# Designing a minibinder for a sugar phosphate isomerase/epimerase

The surface this binder covers centers on a slot between two beta strands, with hydrophobic helix faces on one side and aromatic and acidic loops on the other. It belongs to a sugar phosphate isomerase/epimerase from the Terrabacteria group, possibly a single domain of it. The 87-residue binder threads a strand into the slot and lays helices around it.

Target sequence: MGYDGVELAGLYGYTPEKIKEMLEGIGLIPISAHVPYEELKNDLKGTVEKYRIIGCRYLVIPYLVEEKRYGTEAFDQFLKDVPVIAEECNKFGITLLYHNHDFEFARTKDGSYVLDFIYGQFPEQVLKAEIDTCWVKYSGVEPTAYMKQYANRCPVVHLKDYNGADPFEFRALGQGVQDISSLLETSIEIGAEWIIVEQDEHSGHSAMEDMRLSREYLRSLNW

Starting binder: SDEEFLRKLKEEPGNGRLAVHLAFFGQIERQVDFFLKQVKFSYGKIKTEEEFEKKLRKLLKYFNAGKDKEKKEELIKKVIEEWKKQQ

The predicted pose of the binder on its target:
């Protein structure tokens, strides 16, 4: 299909060494991994070591469970833990990112988006963005304008497409309501290094089929 | 095989900028273990099957699991059955 890398969503029952071996043998770059905050909290050094062995450039905290979101003591503890997690990552040239969903577009008591509050607690050397443009748009926020607020602080961008409706349903890129061409242009403008294509089965489509459709659509845009 | 899946993603030259989020890589048994662990990591100990299923379905929204309705329900049933074995 012509993808260059992968973002991991766990180890899939393999050792880090086996994951590395498979990816190297095929020529896929292990760019990043989504790693739950609780896993990093439970065993920071052991967890970072796994992804260092694989060769990930980025580790990504993908979300916070409802019980640990803004306004809780657990959220305050999360903010305290972020610099500690980042320090361990930075020892190995790994940069810590936070990936958004829809719920980070709730407001703080001062009227800011929770997502902006999270990033605003830290200098960019501690925490950078992995903006998911689909969740931004789903939240009623215009994604290109939002991305520009994080120029030079968003090395990885998630591209998904969706039906623009309730119930929510994913689509292959170009088959939904997202302006993919403008998102690609904005990703380059803000200095993103990697664009992550995330595809899921929907309405009888397999993930593999939607990955192929998305890659073909991106080629039609000269990507 | 898992390697065959990964080869299909690569098989042609890329542009050096595109990567794939591997949400559903591997065999279904590995997906079961993944979601079982994610519920445990995210919510801690859960006492009832009803509560476990509610939390699992909440996570599925964010992990892009199972878009085919029949495959999604099969995955959910298998995760719950594995959770019950550990109770």
């Amino acid at each position: 299909m012509g993808y260059d890398g992968v973002e991991l969503a766990g180890l899939y029952g393999y050792t880090p060494e086996k994951i590395k071996e498979m990816l190297e043998g095929i020529g896929l770059i292990p760019i990043s991994a989504h790693v739950p905050y609780e896993e990093l909290k439970n065993d920071l050094k052991g967890t970072v070591e796994k992804y260092r062995i694989i060769g990930c450039r980025y580790l990504v905290i993908p979300y916070l469970v409802e019980e640990k979101r803004y306004g809780t003591e657990a959220f305050d503890q999360f903010l305290k833990d972020v610099p500690v997690i980042a320090e361990e990552c930075n020892k190995f040239g790994i940069t810590l990112l936070y990936h958004n969903h829809d719920f980070e577009f709730a407001r703080t008591k001062d009227g800011s988006y929770v997502l902006d509050f999270i990033y605003g607690q830290f200098p960019e050397q501690v925490l950078k963005a992995e903006i998911d443009t689909c969740w931004v748009k789903y939240s009623g926020v215009e994604p290109t304008a939002y991305m520009k607020q994080y120029a030079n602080r968003c090395p990885v961008v998630h591209l998904k497409d969706y039906n623009g409706a309730d119930p929510f349903e994913f689509r292959a890129l170009g088959q939904g309501v997202q302006d993919i061409s403008s998102l690609l242009e904005t990703s380059i403008e803000i200095g993103a290094e990697w664009i992550i294509v995330e595809q899921d089965e929907h309405s009888g489509h397999s993930a593999m089929e939607d990955m192929r459709l998305s890659r073909e659509y991106l080629r039609s845009l000269n990507w | 095989s898992d390697e065959e899946f990964l080869r299909k993603l690569k098989e042609e030259p890329g542009n050096g900028r595109l990567a794939v989020h591997l949400a559903f890589f591997g065999q279904i048994e590995r997906q079961v273990d993944f979601f079982l662990k994610q519920v445990k990591f995210s919510y801690g100990k859960i006492k009832t099957e009803e509560e476990f299923e509610k939390k699992l379905r909440k996570l599925l929204k964010y992990f892009n699991a199972g878009k085919d309705k029949e495959k999604k329900e099969e995955l959910i049933k298998k995760v719950i059955e594995e959770w019950k074995k550990q109770q």

Every structure and outcome here comes from prediction rather than experiment. Each variant mutates the best binder so far, called the reference.

## The loop after helix 3

The first variant changes K to L at position 67, where the lysine rests against target D200. With this mutation, recognition of the target is predicted to improve, and the variant becomes the reference. The leucine only grazes target D200, E201 and H202, so its contacts do not readily explain the gain.

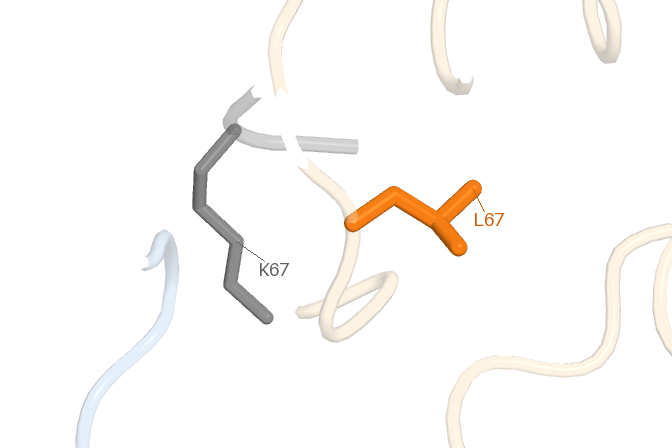
K to L at position 67, with the old binder overlaid on the new pose, the old side chain gray and the new one orange; target residues, blue in other close-ups, are too distant to appear. Each close-up shows one of several predicted models, with close polar atoms joined by dashes; the text goes by what most predictions agree on, which may be fewer bonds.

## The central strand and its surroundings

Next come F to V at position 5, A to M at position 19 and F to L at position 34. Binder F5 touches target M208, A19 nestles among target G5, V6, I31 and W194, and F34 brushes target A9 and E39. The predicted effect on engagement is a large reduction. No reliable pose emerges, so contacts cannot identify the cause.

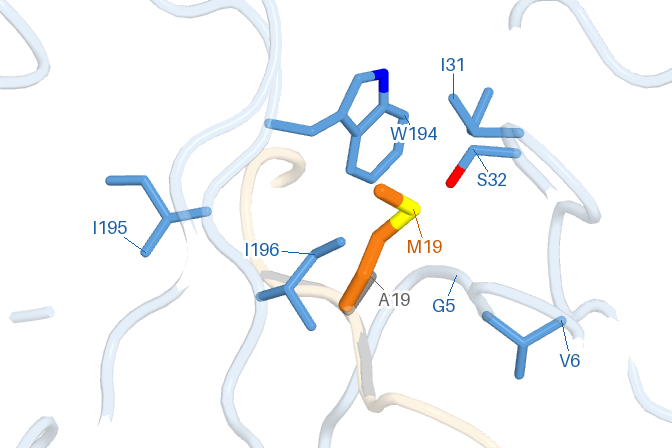
A to M at position 19, with target G5, V6, I31 and W194.

Another variant combines D to E at position 2, H to Q at position 21 and N to P at position 64. The original residues hydrogen-bond to target Y14, to E7, and to E198 and the Q199 backbone, respectively. Relative to the reference, this variant probably binds worse, according to the model. Binder E2 and Q21 keep those bonds, but P64 loses both, making the proline a plausible cause.

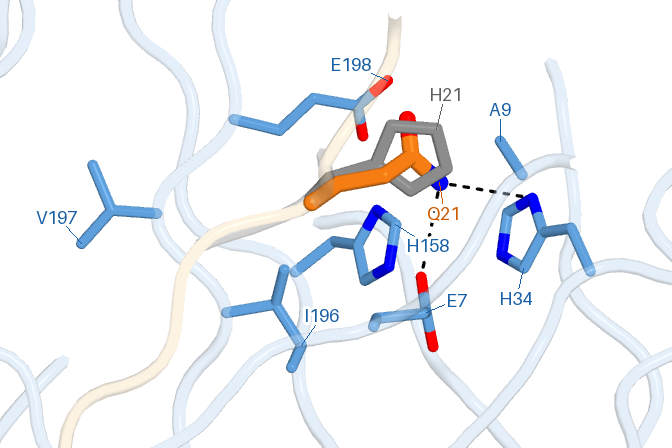
H to Q at position 21, with target E7, H34, H158 and E198.

A to M at position 19 returns, alongside E to M at position 12 and F to I at position 25. The alanine sits between the target strands, binder E12 forms a salt bridge with target R219, and binder F25 leans on target Y12. In the prediction, the combination seems to disfavor complex formation. The salt bridge disappears, while binder M19 reaches target I29 and I196. Lost charge pairing or crowding could be responsible.

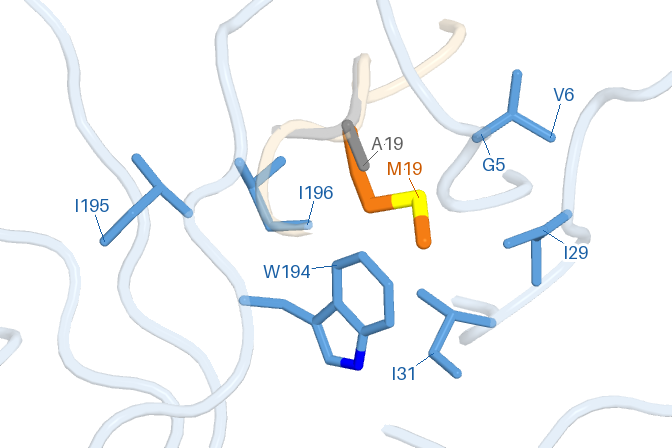
A to M at position 19, with target I29, I31, W194 and I196.

## Around target Y63

This variant changes K to L at position 8, Y to R at position 62 and F to Y at position 63. Binder K8 touches target M208, Y62 meets target H101 and F103 and hydrogen-bonds to D102, and F63 lies against target P36 and Y63. Here the mutations sharply lower predicted binding. The arginine loses the D102 bond and approaches target R69, suggesting charge repulsion, though the new tyrosine also loses contact with target Y63.

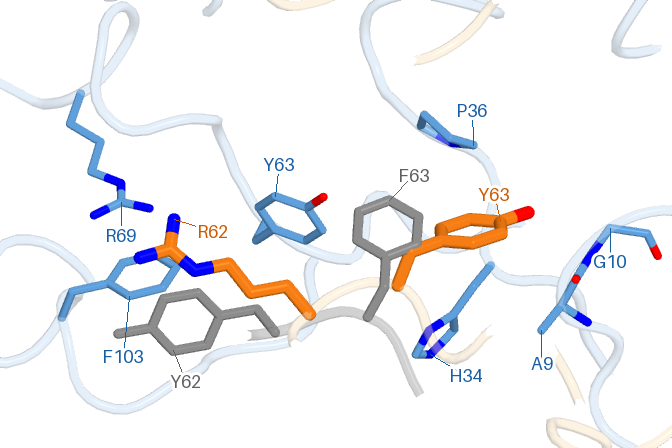
Y to R at position 62 and F to Y at position 63, with target P36, Y63, R69 and F103.

F to E at position 63 alone replaces the ring lying against target P36 and Y63. Given this mutation, the model expects diminished binding. The glutamate hydrogen-bonds to target Y63 but leaves P36, and binder L59 loses its contact with that tyrosine. Both substitutions tried at position 63 add polarity to a patch that appears to prefer hydrophobic packing.

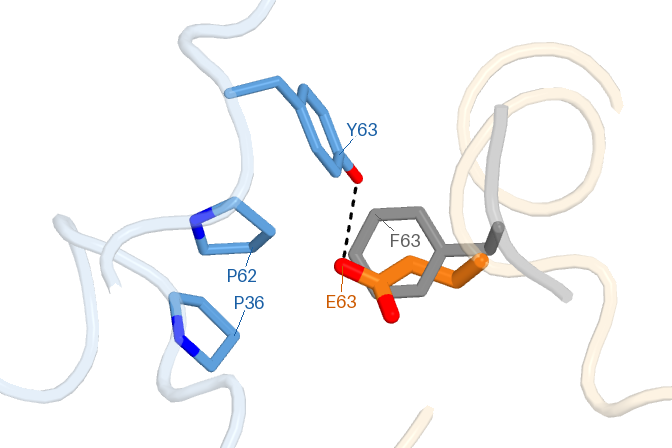
F to E at position 63, with target P36, P62 and Y63.

On helix 2, S to F at position 42 replaces a serine touching target V65. Recognition is predicted to continue essentially unaltered, and the reference stays. The ring adds contacts with target P36, E38 and Y63, but binder Q38 loses its hold on target P36 and E39. The gains and losses may cancel.

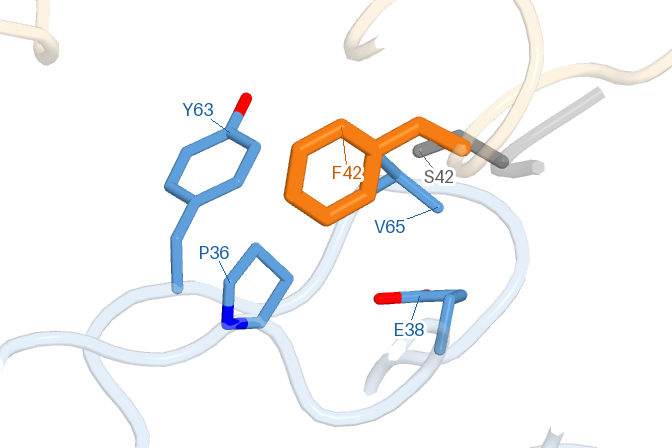
S to F at position 42, with target P36, E38, Y63 and V65.

## The strand and the segment leading into it

L to Y at position 18 alters a strand residue tucked against target I195, R215, L218 and W223. Computed engagement is reduced relative to the reference. The tyrosine adds target Y3 and L184, but binder P13 and R17 lose contacts with target R219 and W223, respectively. A bulkier, more polar side chain may be unsettling its neighbors.

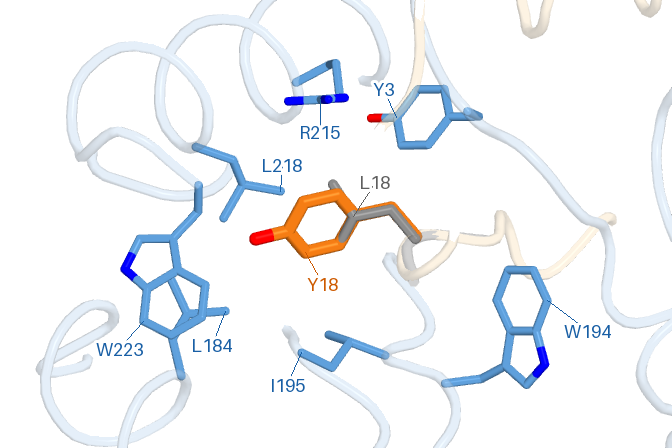
L to Y at position 18, with target Y3, L184, I195, L218 and W223.

H to Q at position 21 now appears alone. The histidine hydrogen-bonds to target E7 and touches target H34, H158 and E198. By prediction, the variant probably binds about the same, and it is not kept. Glutamine preserves the E7 bond and adds one to target H34, apparently filling the same polar role. The earlier loss with mutations at positions 2, 21 and 64 therefore likely involves the other two.

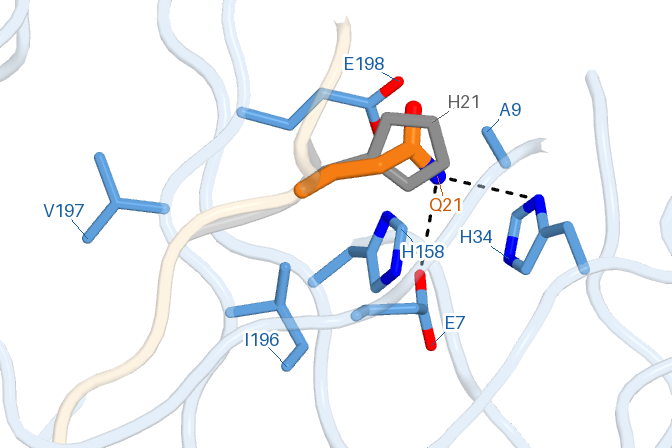
H to Q at position 21, with target E7, A9, H34 and E198.

The next set is E to Q at position 3, N to I at position 15 and D to P at position 68. Binder E3 touches target M22, N15 meets target D4 and W223, and D68 skims target E201 and H202. The set seems to strongly disfavor the modelled complex. Contacts at the mutated positions change little and do not explain so large a drop, although altered loop geometry is possible.

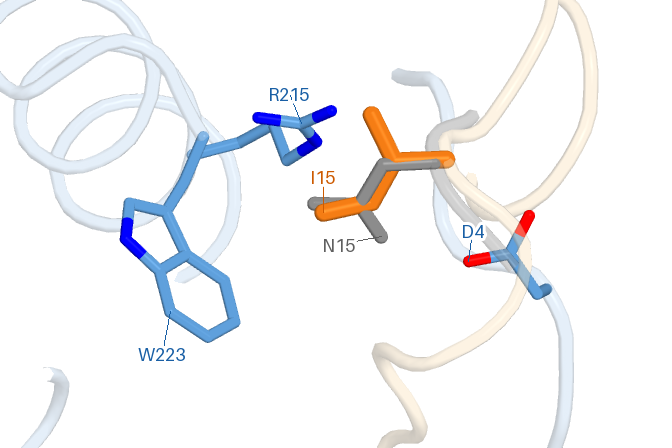
N to I at position 15, with target D4, R215 and W223.

P to E at position 13 comes with V to H at position 20 and L to K at position 67. The proline's backbone bonds to target R219, the valine sits against target Y3 and M211, and the leucine grazes the target loop around E201. Here predicted binding falls steeply, with no dependable pose. Histidine may suit the valine's hydrophobic site poorly, but the variant also reverses the earlier gain at position 67.

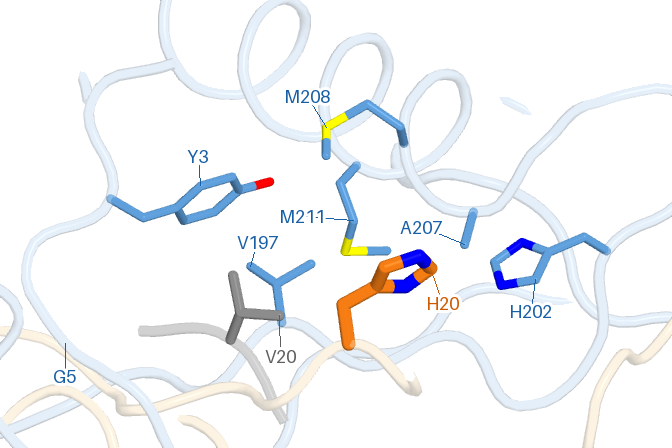
V to H at position 20, overlaid on the earlier design's pose, with target Y3, V197, M208 and M211.

Another variant makes F to L at position 5, L to P at position 9 and L to V at position 59. Binder F5 touches target M208, L9 makes backbone hydrogen bonds with target G2 and Y3, and L59 touches target Y63. The model expects greatly diminished binding. Helix 1 loses contacts with target Y14, M22 and M208, and the proline ends up beside target I188. Proline has no backbone NH to donate, which could help dislodge this segment.

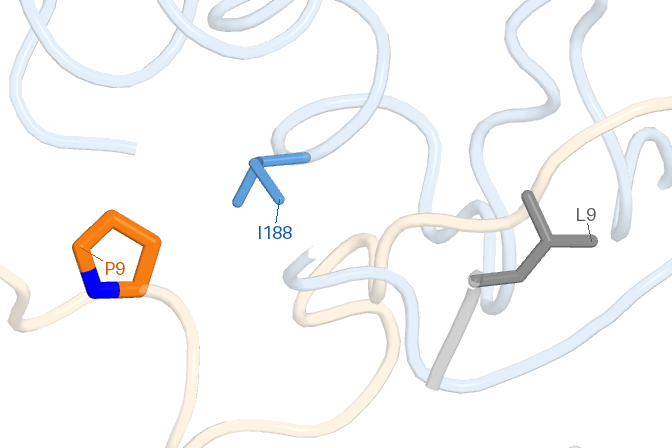
L to P at position 9, with the old binder overlaid on the new pose and target I188 shown.

H to Q at position 21 and N to P at position 64 are now joined by Q to S at position 27. The histidine and asparagine bond to target E7 and E198, respectively, while binder Q27 has no lasting contact. Should all three be made, recognition is predicted to deteriorate severely. The binder adopts a different pose, with Q21 and P64 both beside target D4. The proline is again a suspect, though it is not tested alone.

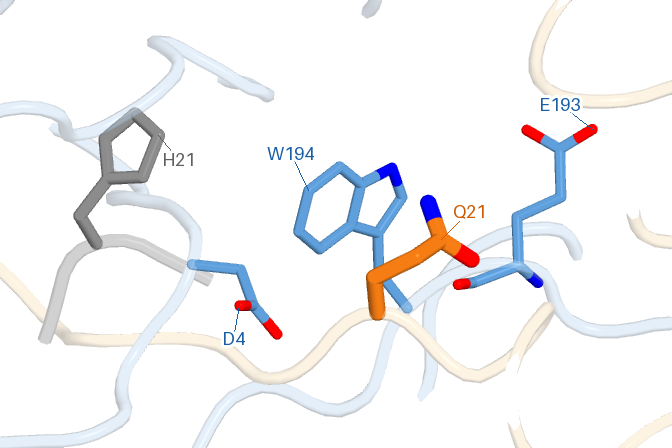
H to Q at position 21, with the old binder overlaid on the new pose and target D4, E193 and W194 shown.

## Helix 2 and the loop around target Y12

R to L at position 30 replaces an arginine that hydrogen-bonds to the backbone of target Y12. The predicted effect is reduced engagement. Leucine touches target G13, but its side chain cannot donate a hydrogen bond, which likely accounts for the loss.

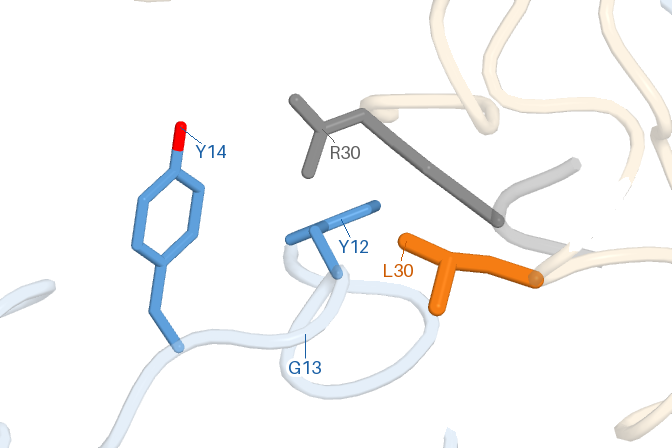
R to L at position 30, with target Y12, G13 and Y14.

A to W at position 23 enlarges a loop residue in faint contact with target Y12. Relative to the reference, the modelled variant probably binds worse. Tryptophan bonds to target E198 and touches D200, while binder R7 and Q38 lose contacts elsewhere. Fitting a large ring beside these acidic residues may cost more than it returns.

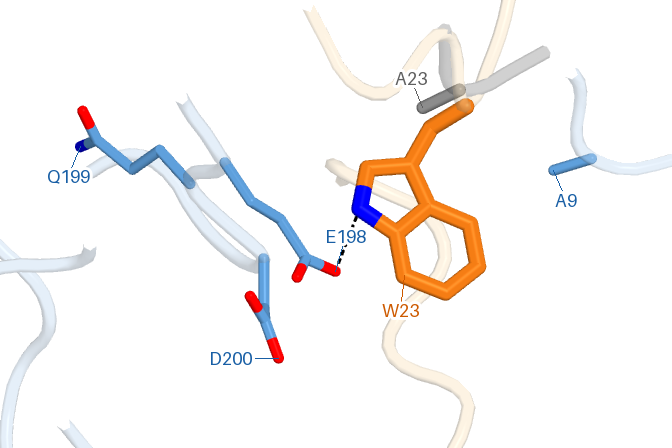
A to W at position 23, with target A9, E198, Q199 and D200.

H to Q at position 21 is combined with F to H at position 34 and F to L at position 41. Binder H21 bonds to target E7, F34 brushes target A9 and E39, and F41 rests on target E38, E39 and N42. In the prediction, these mutations seem to favor complex formation, and the variant becomes the reference.

Binder Q21 bonds to target E7 and H34, the new histidine meets target Y12, and the leucine lies against target P36, E38 and E39. Binder F25 also gains target Y14, I19 and M22. Since the glutamine alone makes little difference, the helix 2 mutations plausibly contribute, though neither can be credited separately.

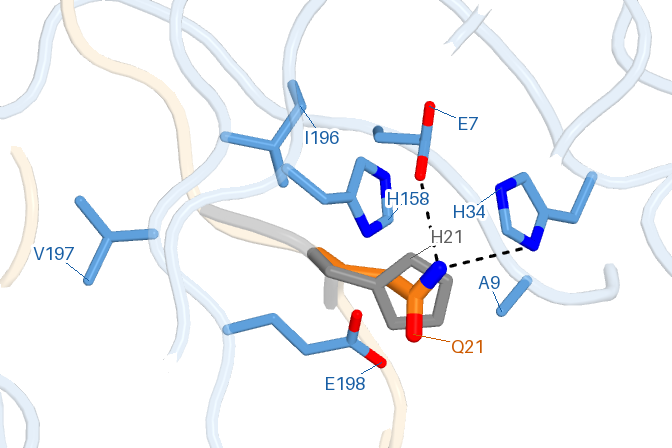
H to Q at position 21, with target E7, A9, H34, H158 and E198.

## What this target wants

The best design carries K to L at position 67, H to Q at position 21, F to H at position 34 and F to L at position 41. It is predicted to bind far better than the start, with a confidently modelled interface.

Final binder: SDEEFLRKLKEEPGNGRLAVQLAFFGQIERQVDHFLKQVKLSYGKIKTEEEFEKKLRKLLKYFNAGLDKEKKEELIKKVIEEWKKQQ

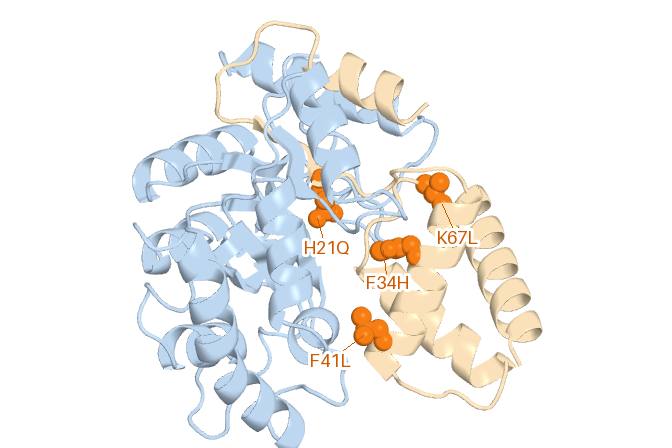
The whole final complex, with the target pale blue, the binder pale orange and side chains that differ from the start as orange spheres.

The predictions favor a binder strand whose backbone pairs with both sides of the slot, carrying leucine at 18, a small residue at 19, a compact hydrophobic one at 20, and histidine or glutamine at 21 to meet target E7. On helix 1, they favor hydrophobic residues at 5, 6 and 9. Support for positions 5, 9, 19 and 20 comes from contacts and combined mutations, and for position 6 from contacts alone.

Around the rim, they favor binder arginine at 30, phenylalanine at 63 and leucine over lysine at 67. Less directly, they support glutamate at 12, phenylalanine at 25, histidine at 34 together with leucine at 41, and hydrogen-bonding tyrosine and asparagine at 62 and 64.

They disfavor large aromatics at binder positions 18 and 23 and a negative charge at 63. Prolines at 9, 64 or 68 and arginine at 62 also warrant caution, since they appear only in combinations predicted to bind worse. Extra contacts alone are a poor guide on this surface, where a larger side chain often gains them while other residues lose theirs.